# Designing a minibinder against a methyl-accepting chemotaxis protein

The target is the type IV pili methyl-accepting chemotaxis transducer N-terminal domain-containing protein from Thiolapillus sp.

Target sequence: MAKSANNKTGDIVNLAGRQRMLSQRMAALYMLKAWKLDDPKFREKLTGAMDEFSAAQKTLEASPLSSDEIQALLARVKKSFAWFEMMGRSSSNRVIPNLINKSANSIQADMDKATALYAHANK

Starting minibinder: DNEIFERLAKFWKFLFNFMQRLRDGGKFGSERGLRLLAELFDIFEEKEENIKNEDDLMDLEKLFKKMVFKFENKDDDDDDDDD

Computed backbone of the complex, before any changes:
Amino acid sequence: MAKSANNKTGDIVNLAGRQRMLSQRMAALYMLKAWKLDDPKFREKLTGAMDEFSAAQKTLEASPLSSDEIQALLARVKKSFAWFEMMGRSSSNRVIPNLINKSANSIQADMDKATALYAHANK
Amino acid sequence: DNEIFERLAKFWKFLFNFMQRLRDGGKFGSERGLRLLAELFDIFEEKEENIKNEDDLMDLEKLFKKMVFKFENKDDDDDDDDD
């Protein structure tokens, strides 16, 4: 019984919780990109946040802790993120703030539910 | 900690909503608004390494709300005439 090495449920709960923050961080950084605050530092932060989000999404999808209900939430998150990612990785300065806001809020809401479900998953 | 991520999400959402209000008010892309946003992001990055609990985030939120409030009210508050 390794106390420090065997905290996989906690890791998954933290990973799902982090997706909530990343969705809103990506939205804010995308608005900066559209504002033409063309600082390479902030562009790098947006790309990094999208990469981190994508990697975590795949880990959550593959996790045996992801129930059917969680998988349905993750599928919805995947769709919302695809639209956001396409716009965020584009070289275009085109701004669709309502779509970005809607996508980020939808992701946050779905990941709130998933995080709660992971936290309750003791079986 | 899950609660810290929830608070951070609210913080980023506050910044997004502020930028959207600037857009709705016709100030998106203005030099004054851009300088405020750069300052807010610089303060956040300075404070981020020192955020250890929810109280630290609440203090940062209060500071940012105060700065945004002053910015938004400068455009409507003039010591001059009302009409």
């Amino acid at each position: 019984m390794a106390k420090s090495a065997n905290n996989k449920t906690g890791d998954i709960v933290n990973l799902a919780g982090r997706q909530r923050m990343l969705s809103q961080r990506m939205a804010a950084l995308y608005m900066l990109k559209a504002w033409k605050l063309d600082d390479p530092k902030f562009r790098e932060k947006l790309t990094g946040a999208m990469d981190e989000f994508s990697a975590a999404q795949k880990t959550l999808e593959a996790s045996p802790l992801s129930s059917d209900e969680i998988q349905a939430l993750l599928a919805r998150v995947k769709k919302s993120f695809a639209w956001f990612e396409m716009m965020g990785r584009s070289s275009s300065n085109r701004v669709i703030p309502n779509l970005i806001n809607k996508s980020a809020n939808s992701i946050q809401a779905d990941m709130d539910k998933a995080t709660a479900l992971y936290a309750h998953a003791n079986k | 900690d899950n609660e810290i991520f929830e608070r951070l999400a609210k913080f980023w959402k506050f910044l997004f909503n502020f930028m959207q209000r600037l857009r709705d008010g016709g100030k998106f892309g203005s030099e004054r608004g851009l300088r405020l946003l750069a300052e807010l992001f610089d303060i956040f990055e300075e404070k981020e390494e020192n955020i250890k609990n929810e109280d630290d985030l609440m203090d940062l939120e209060k500071l940012f709300k105060k700065m945004v409030f002053k910015f938004e009210n400068k455009d409507d508050d003039d010591d001059d005439d009302d009409d």

All structures and binding effects here are model predictions, and experiments might show something different.

## Along the binder's first helix

Binder W12 lies against target M21, Q24, R25 and A28, while binder E6 only grazes target R20. What happens with E to K at position 6 and W to E at position 12?

Result: The design is predicted to bind far worse, and the starting sequence remains the working design. No reliable pose emerges. Trading a large ring for a charge probably removes an anchor, though the two substitutions cannot be separated.

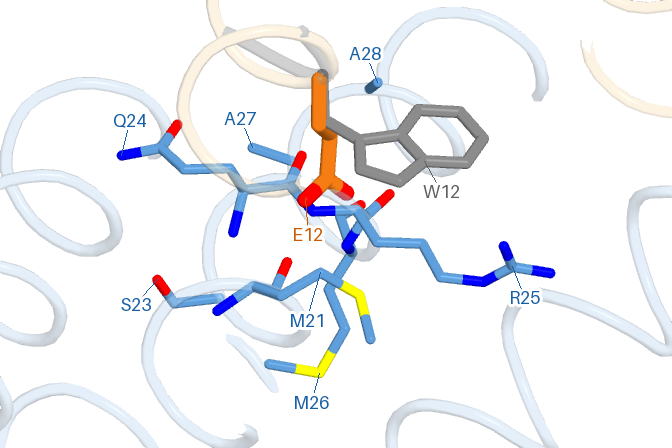
W to E at position 12, overlaid on the earlier pose near target M21, Q24, R25 and A28, with the old side chain gray, the new one orange and target residues blue. In every panel, a dashed line is a polar contact in that particular model; the text counts only contacts that most of the models share.

Binder F5 rests on target N14, G17, R18 and M21. How does F to W at position 5 fare?

Result: The substitution is predicted to boost binding and enters the working design. W5 still covers target G17, R18 and M21, and hydrogen bonds to N14, including its backbone. The target's glycine likely leaves room for the larger ring, which brings an NH donor that phenylalanine lacks.

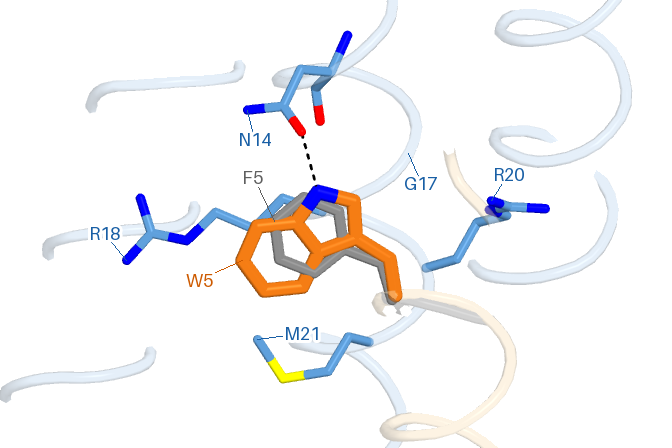
F to W at position 5, beside target N14, G17, R18 and M21.

Binder K13 touches target Q24, and binder F16 sits against target A27, A28, M31 and N101. What follows from K to R at position 13 and F to K at position 16?

Result: The modelled interaction gets weaker, and the pair is dropped. R13 still touches target Q24, while K16 keeps the nonpolar neighbors and hydrogen bonds to target Q24 and N101. Those bonds may not repay the cost of putting a charge in this greasy patch, though neither substitution is tested alone.

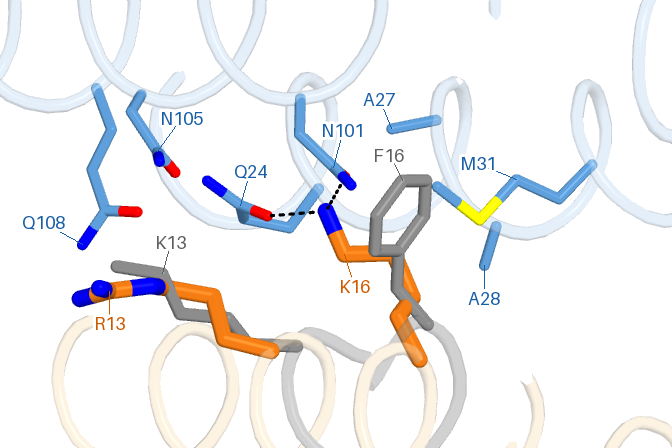
F to K at position 16 and K to R at position 13, near target Q24, A27, M31 and N101.

Binder L8 touches target M21. What does L to A at position 8 do?

Result: Predicted binding is about the same, and the working design keeps L8. Alanine still reaches target M21, suggesting that extra bulk adds little here.

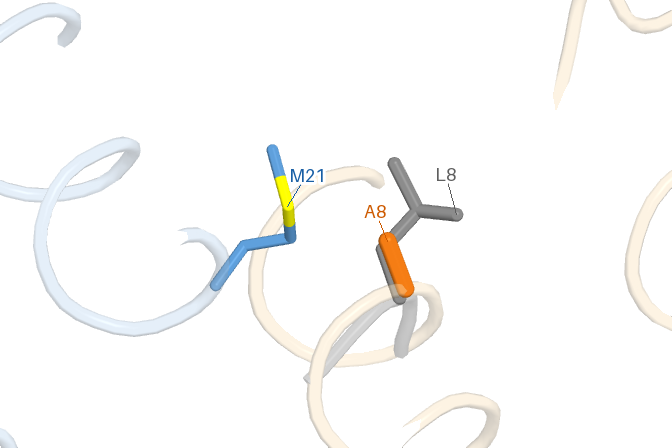
L to A at position 8, beside target M21.

Binder Q20 hydrogen bonds to target N98. What is the effect of Q to M at position 20?

Result: The predicted effect is neutral, so Q20 stays. Methionine gives up the bond and leans on target P97, while binder R23 loses its own contact with that proline. The gains and losses may cancel.

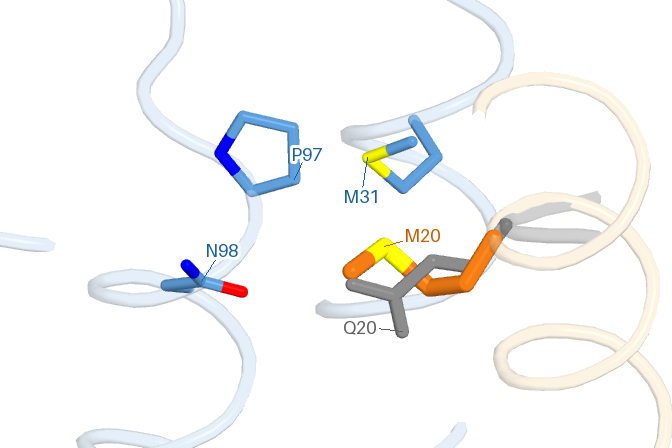
Q to M at position 20, near target M31, P97 and N98.

Binder L22 lies against target W35. How does the design respond to L to A at position 22?

Result: It is predicted to bind worse, and L22 is retained. Alanine scarcely reaches target W35, and binder F28 loses contact with target M31. Leucine's length probably helps cover the tryptophan ring.

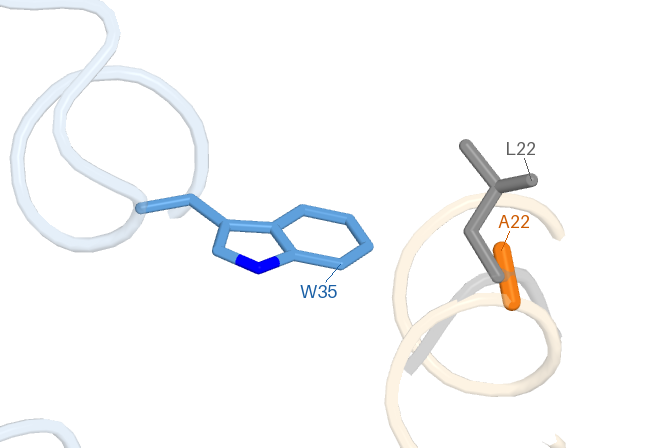
L to A at position 22, beside target W35.

Binder N2 touches target V13 and makes a backbone hydrogen bond to target R20, while binder R23 rests on target P97. What about N to A at position 2 with R to Y at position 23?

Result: The modelled interaction gets stronger, and both substitutions join the working design. A2 only brushes target R20, Y23 lies on target V95 and P97, and binder F41 gains contacts with target K41 and K45. A ring plausibly suits valine and proline better than a charged chain does, but either substitution could contribute.

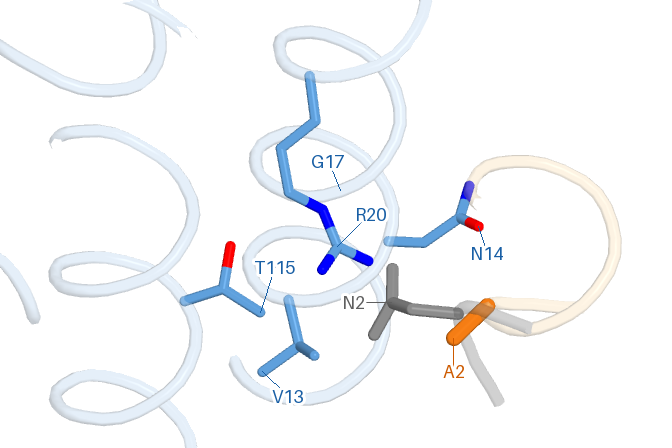
N to A at position 2, near target V13, N14 and R20.

## The loop and second helix

Binder F28, in the loop, touches target M31 and W35. Binder L37, in the second helix, touches target L32 and W35. What comes of F to I at position 28 and L to V at position 37?

Result: The pair is predicted to diminish binding sharply and is discarded. I28 keeps only target W35, and V37 only target L32. Thinner coverage of this hydrophobic patch may be responsible, with each substitution's share unknown.

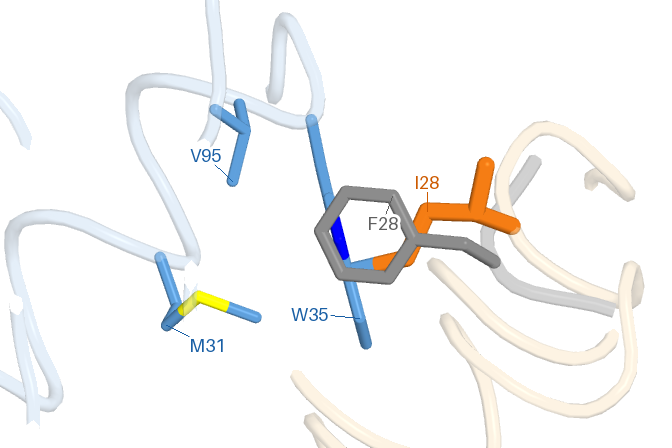
F to I at position 28, near target M31, W35 and V95.

Binder E45, in the second helix, forms salt bridges with target K41 and K45. How does E to D at position 45 compare?

Result: The modelled interaction is essentially unchanged, and E45 stays. Aspartate makes both bridges, so charge seems to matter more than length.

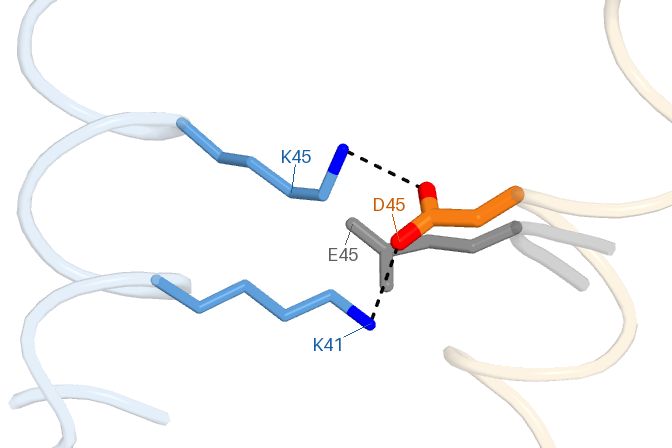
E to D at position 45, beside target K41 and K45.

## The first helix and adjoining loop

Binder K13 touches target Q24, while binder F16 now meets target A27, M31, P97, I100 and N101. What happens with K to I at position 13 and F to Y at position 16?

Result: The predicted effect is negative, and neither is kept. I13 still touches target Q24. Y16 retains most of its neighbors and hydrogen bonds to the backbone of target P97, while binder F41 loses target K41 and K45. The contacts at the substituted positions do not clearly explain the decline.

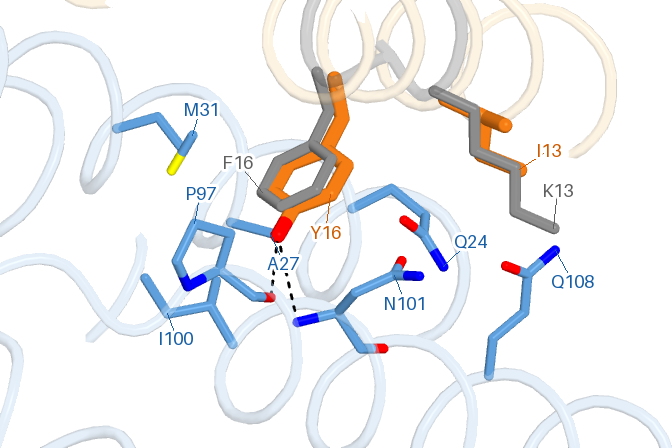
F to Y at position 16 and K to I at position 13, near target Q24, M31, P97 and N101.

Binder W5 hydrogen bonds to target N14 and covers G17, R18 and M21, while binder L22 meets target W35. What follows from W to E at position 5 and L to D at position 22?

Result: The design is predicted to bind much worse and is set aside. It cannot be placed on the target with confidence. Both acids would face partly or largely nonpolar surfaces, where shedding their surrounding water is probably costly.

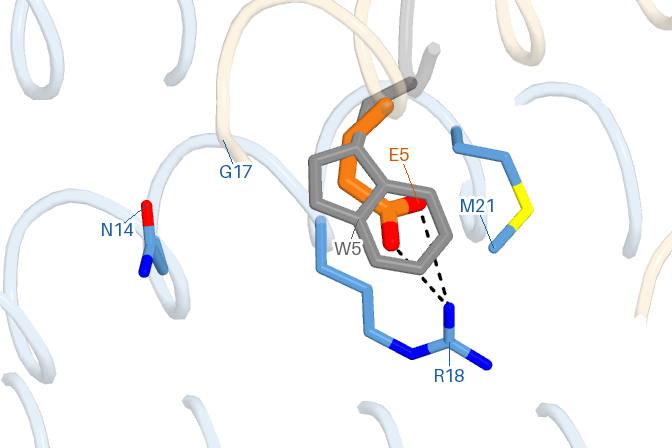
W to E at position 5, with target N14, G17, R18 and M21.

Binder Q20 bonds to target N98, and binder F28 spans target M31 and W35. How do Q to Y at position 20 and F to V at position 28 fare?

Result: The modelled interaction gets weaker, leaving the working design as it is. Y20 keeps the bond and adds target M31 and P97, but V28 touches only target W35. Binder F16 and M19 also lose contacts, so the losses may outweigh what tyrosine adds.

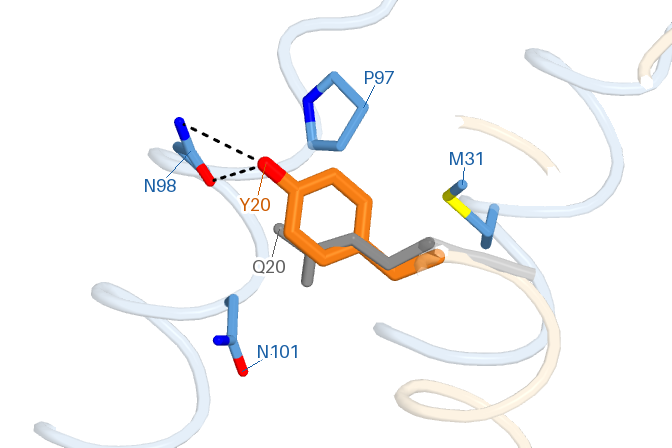
Q to Y at position 20, near target M31, P97 and N98.

## The second helix and its neighbors

Binder L37 lies on target L32 and W35, whereas binder A38 has no consistent partner on the target. What do L to A at position 37 and A to V at position 38 do together?

Result: They are predicted to boost binding, and both are carried into the working design. A37 nearly loses touch with target L32 and W35, while V38 reaches target F42. Binder L15 and F16 also gain target A28. Shifting bulk by one position may let the helices sit more snugly, though neither substitution can be credited alone.

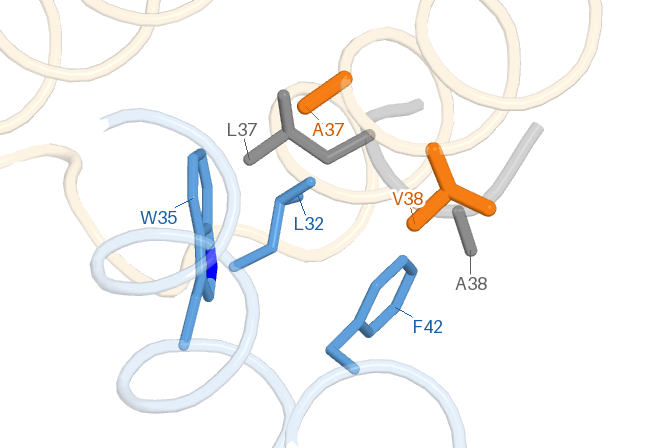
L to A at position 37 and A to V at position 38, near target L32, W35 and F42.

Binder L8 now just skims target M21, and binder L34 rests on target W35 and K36. What about L to I at position 8 with L to M at position 34?

Result: Predicted binding holds roughly steady, and both leucines stay. I8 touches target M21 and M34 keeps the same partners, as might be expected of exchanges between similar nonpolar residues.

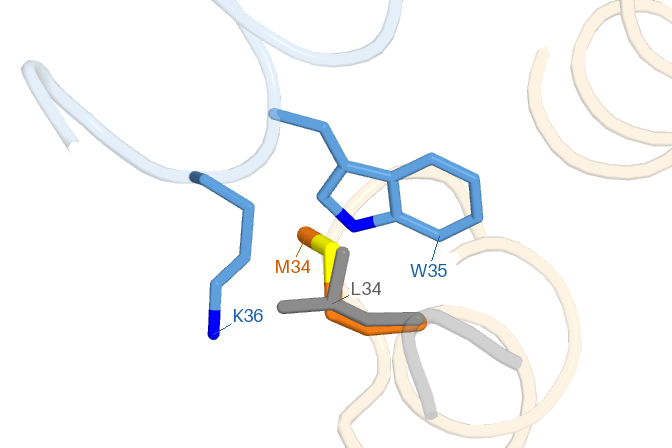
L to M at position 34, beside target W35 and K36.

With binder L34 still against target W35 and K36, what does L to Y at position 34 do?

Result: The predicted effect is about neutral, and the substitution is not adopted. Tyrosine keeps both partners, adds target F42 and hydrogen bonds to target D39. The contacts do not explain why these additions bring no gain.

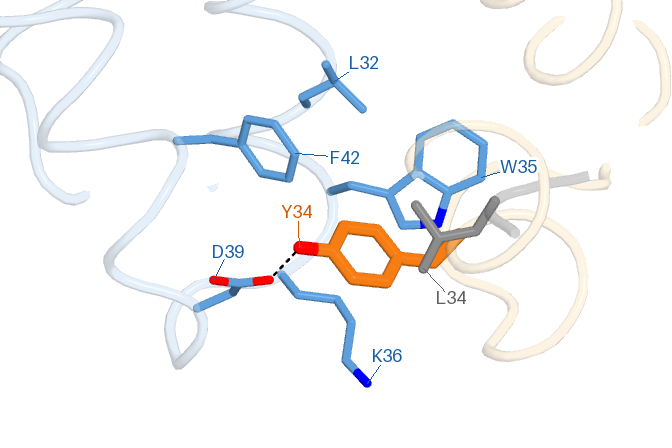
L to Y at position 34, near target W35, K36, D39 and F42.

Binder M19, in the first helix, nestles among target A28, M31, L32 and W35. Binder E45 now forms salt bridges with target R25 and K45. What comes of M to V at position 19 and E to R at position 45?

Result: The modelled interaction gets much weaker, and the pair is dropped. V19 keeps only target M31 and W35, and R45 puts a positive charge near target K41 and K45. Shorter reach and repulsion may both contribute.

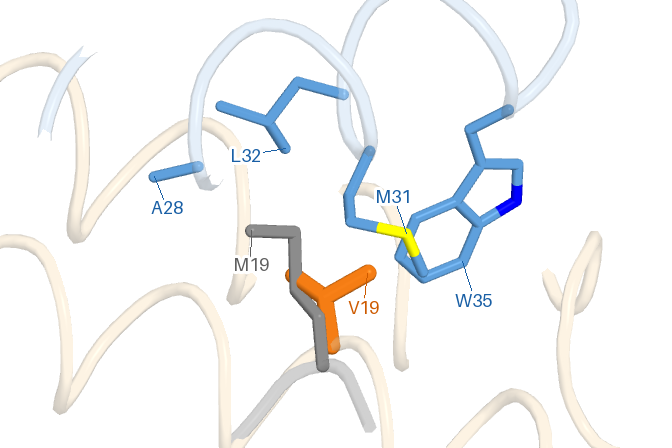
M to V at position 19, among target A28, M31, L32 and W35.

Binder G33 makes only glancing contact with target W35. How does G to F at position 33 fare?

Result: It is predicted to diminish binding, so G33 remains. The new ring lies on target W35, but binder L15 loses target A28. The added bulk may nudge the binder away from its preferred fit.

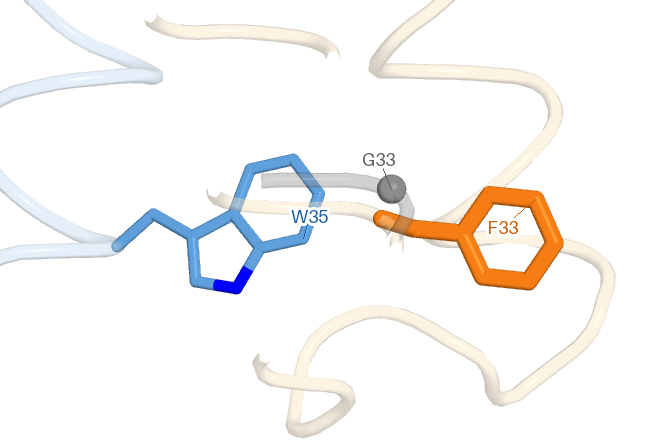
G to F at position 33, beside target W35.

Binder F28 touches target M31 and W35, and binder E45 pairs with target R25 and K45. What happens with F to L at position 28 and E to K at position 45?

Result: The predicted effect is strongly negative, and neither is kept. L28 loses target M31, while the binder's new lysine gives up the salt bridges and approaches target R25. Charge repulsion and reduced hydrophobic contact are both plausible causes.

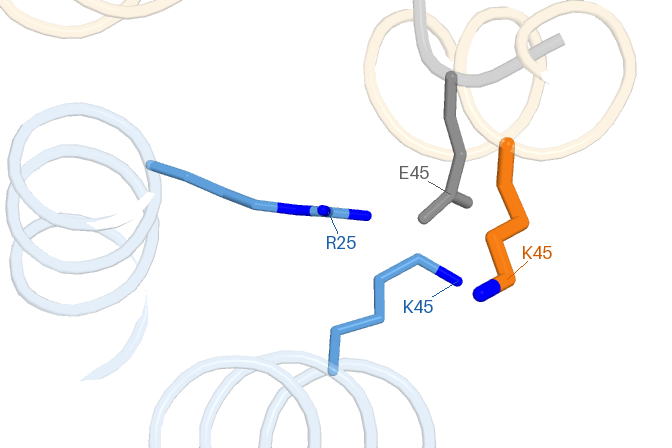
E to K at position 45, near target R25 and K45.

## The whole interface

The best design overall carries F to W at position 5, N to A at position 2, R to Y at position 23, L to A at position 37 and A to V at position 38. It is predicted to bind far better than the starting design, and its interface is modelled with confidence.

Final sequence: DAEIWERLAKFWKFLFNFMQRLYDGGKFGSERGLRLAVELFDIFEEKEENIKNEDDLMDLEKLFKKMVFKFENKDDDDDDDDD

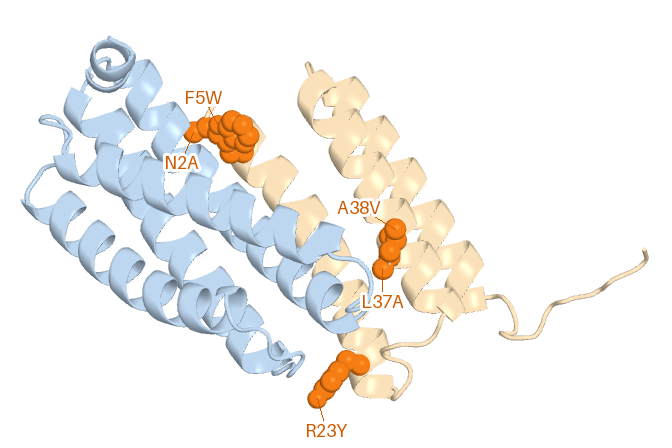
The final complex, with the target pale blue, the binder pale orange and side chains that differ from the start as orange spheres.

The predictions favor a stripe of large hydrophobic side chains along the binder's first helix. The clearest single-substitution evidence supports W5, which covers target G17 and M21 while bonding to N14, and L22 against target W35. Paired substitutions suggest keeping W12 beside target M21 and R25, F16 over target A27 and M31, and M19 among target A28, M31, L32 and W35. They also support Y23 on target P97, introduced together with binder A2.

In the loop, the predictions favor F28. Every smaller replacement loses target M31 and belongs to a design predicted to bind worse, although each comes with a second substitution. In the second helix, they favor a small A37 paired with V38 against target F42, and an acid, E or D, at position 45 facing the target's basic R25, K41 and K45. Binder positions 8, 20 and 34 appear more tolerant.

The predictions argue against charges at the hydrophobic anchors, a positive residue at position 45 and a bulky ring at position 33. An extra contact or hydrogen bond does not by itself ensure better predicted binding.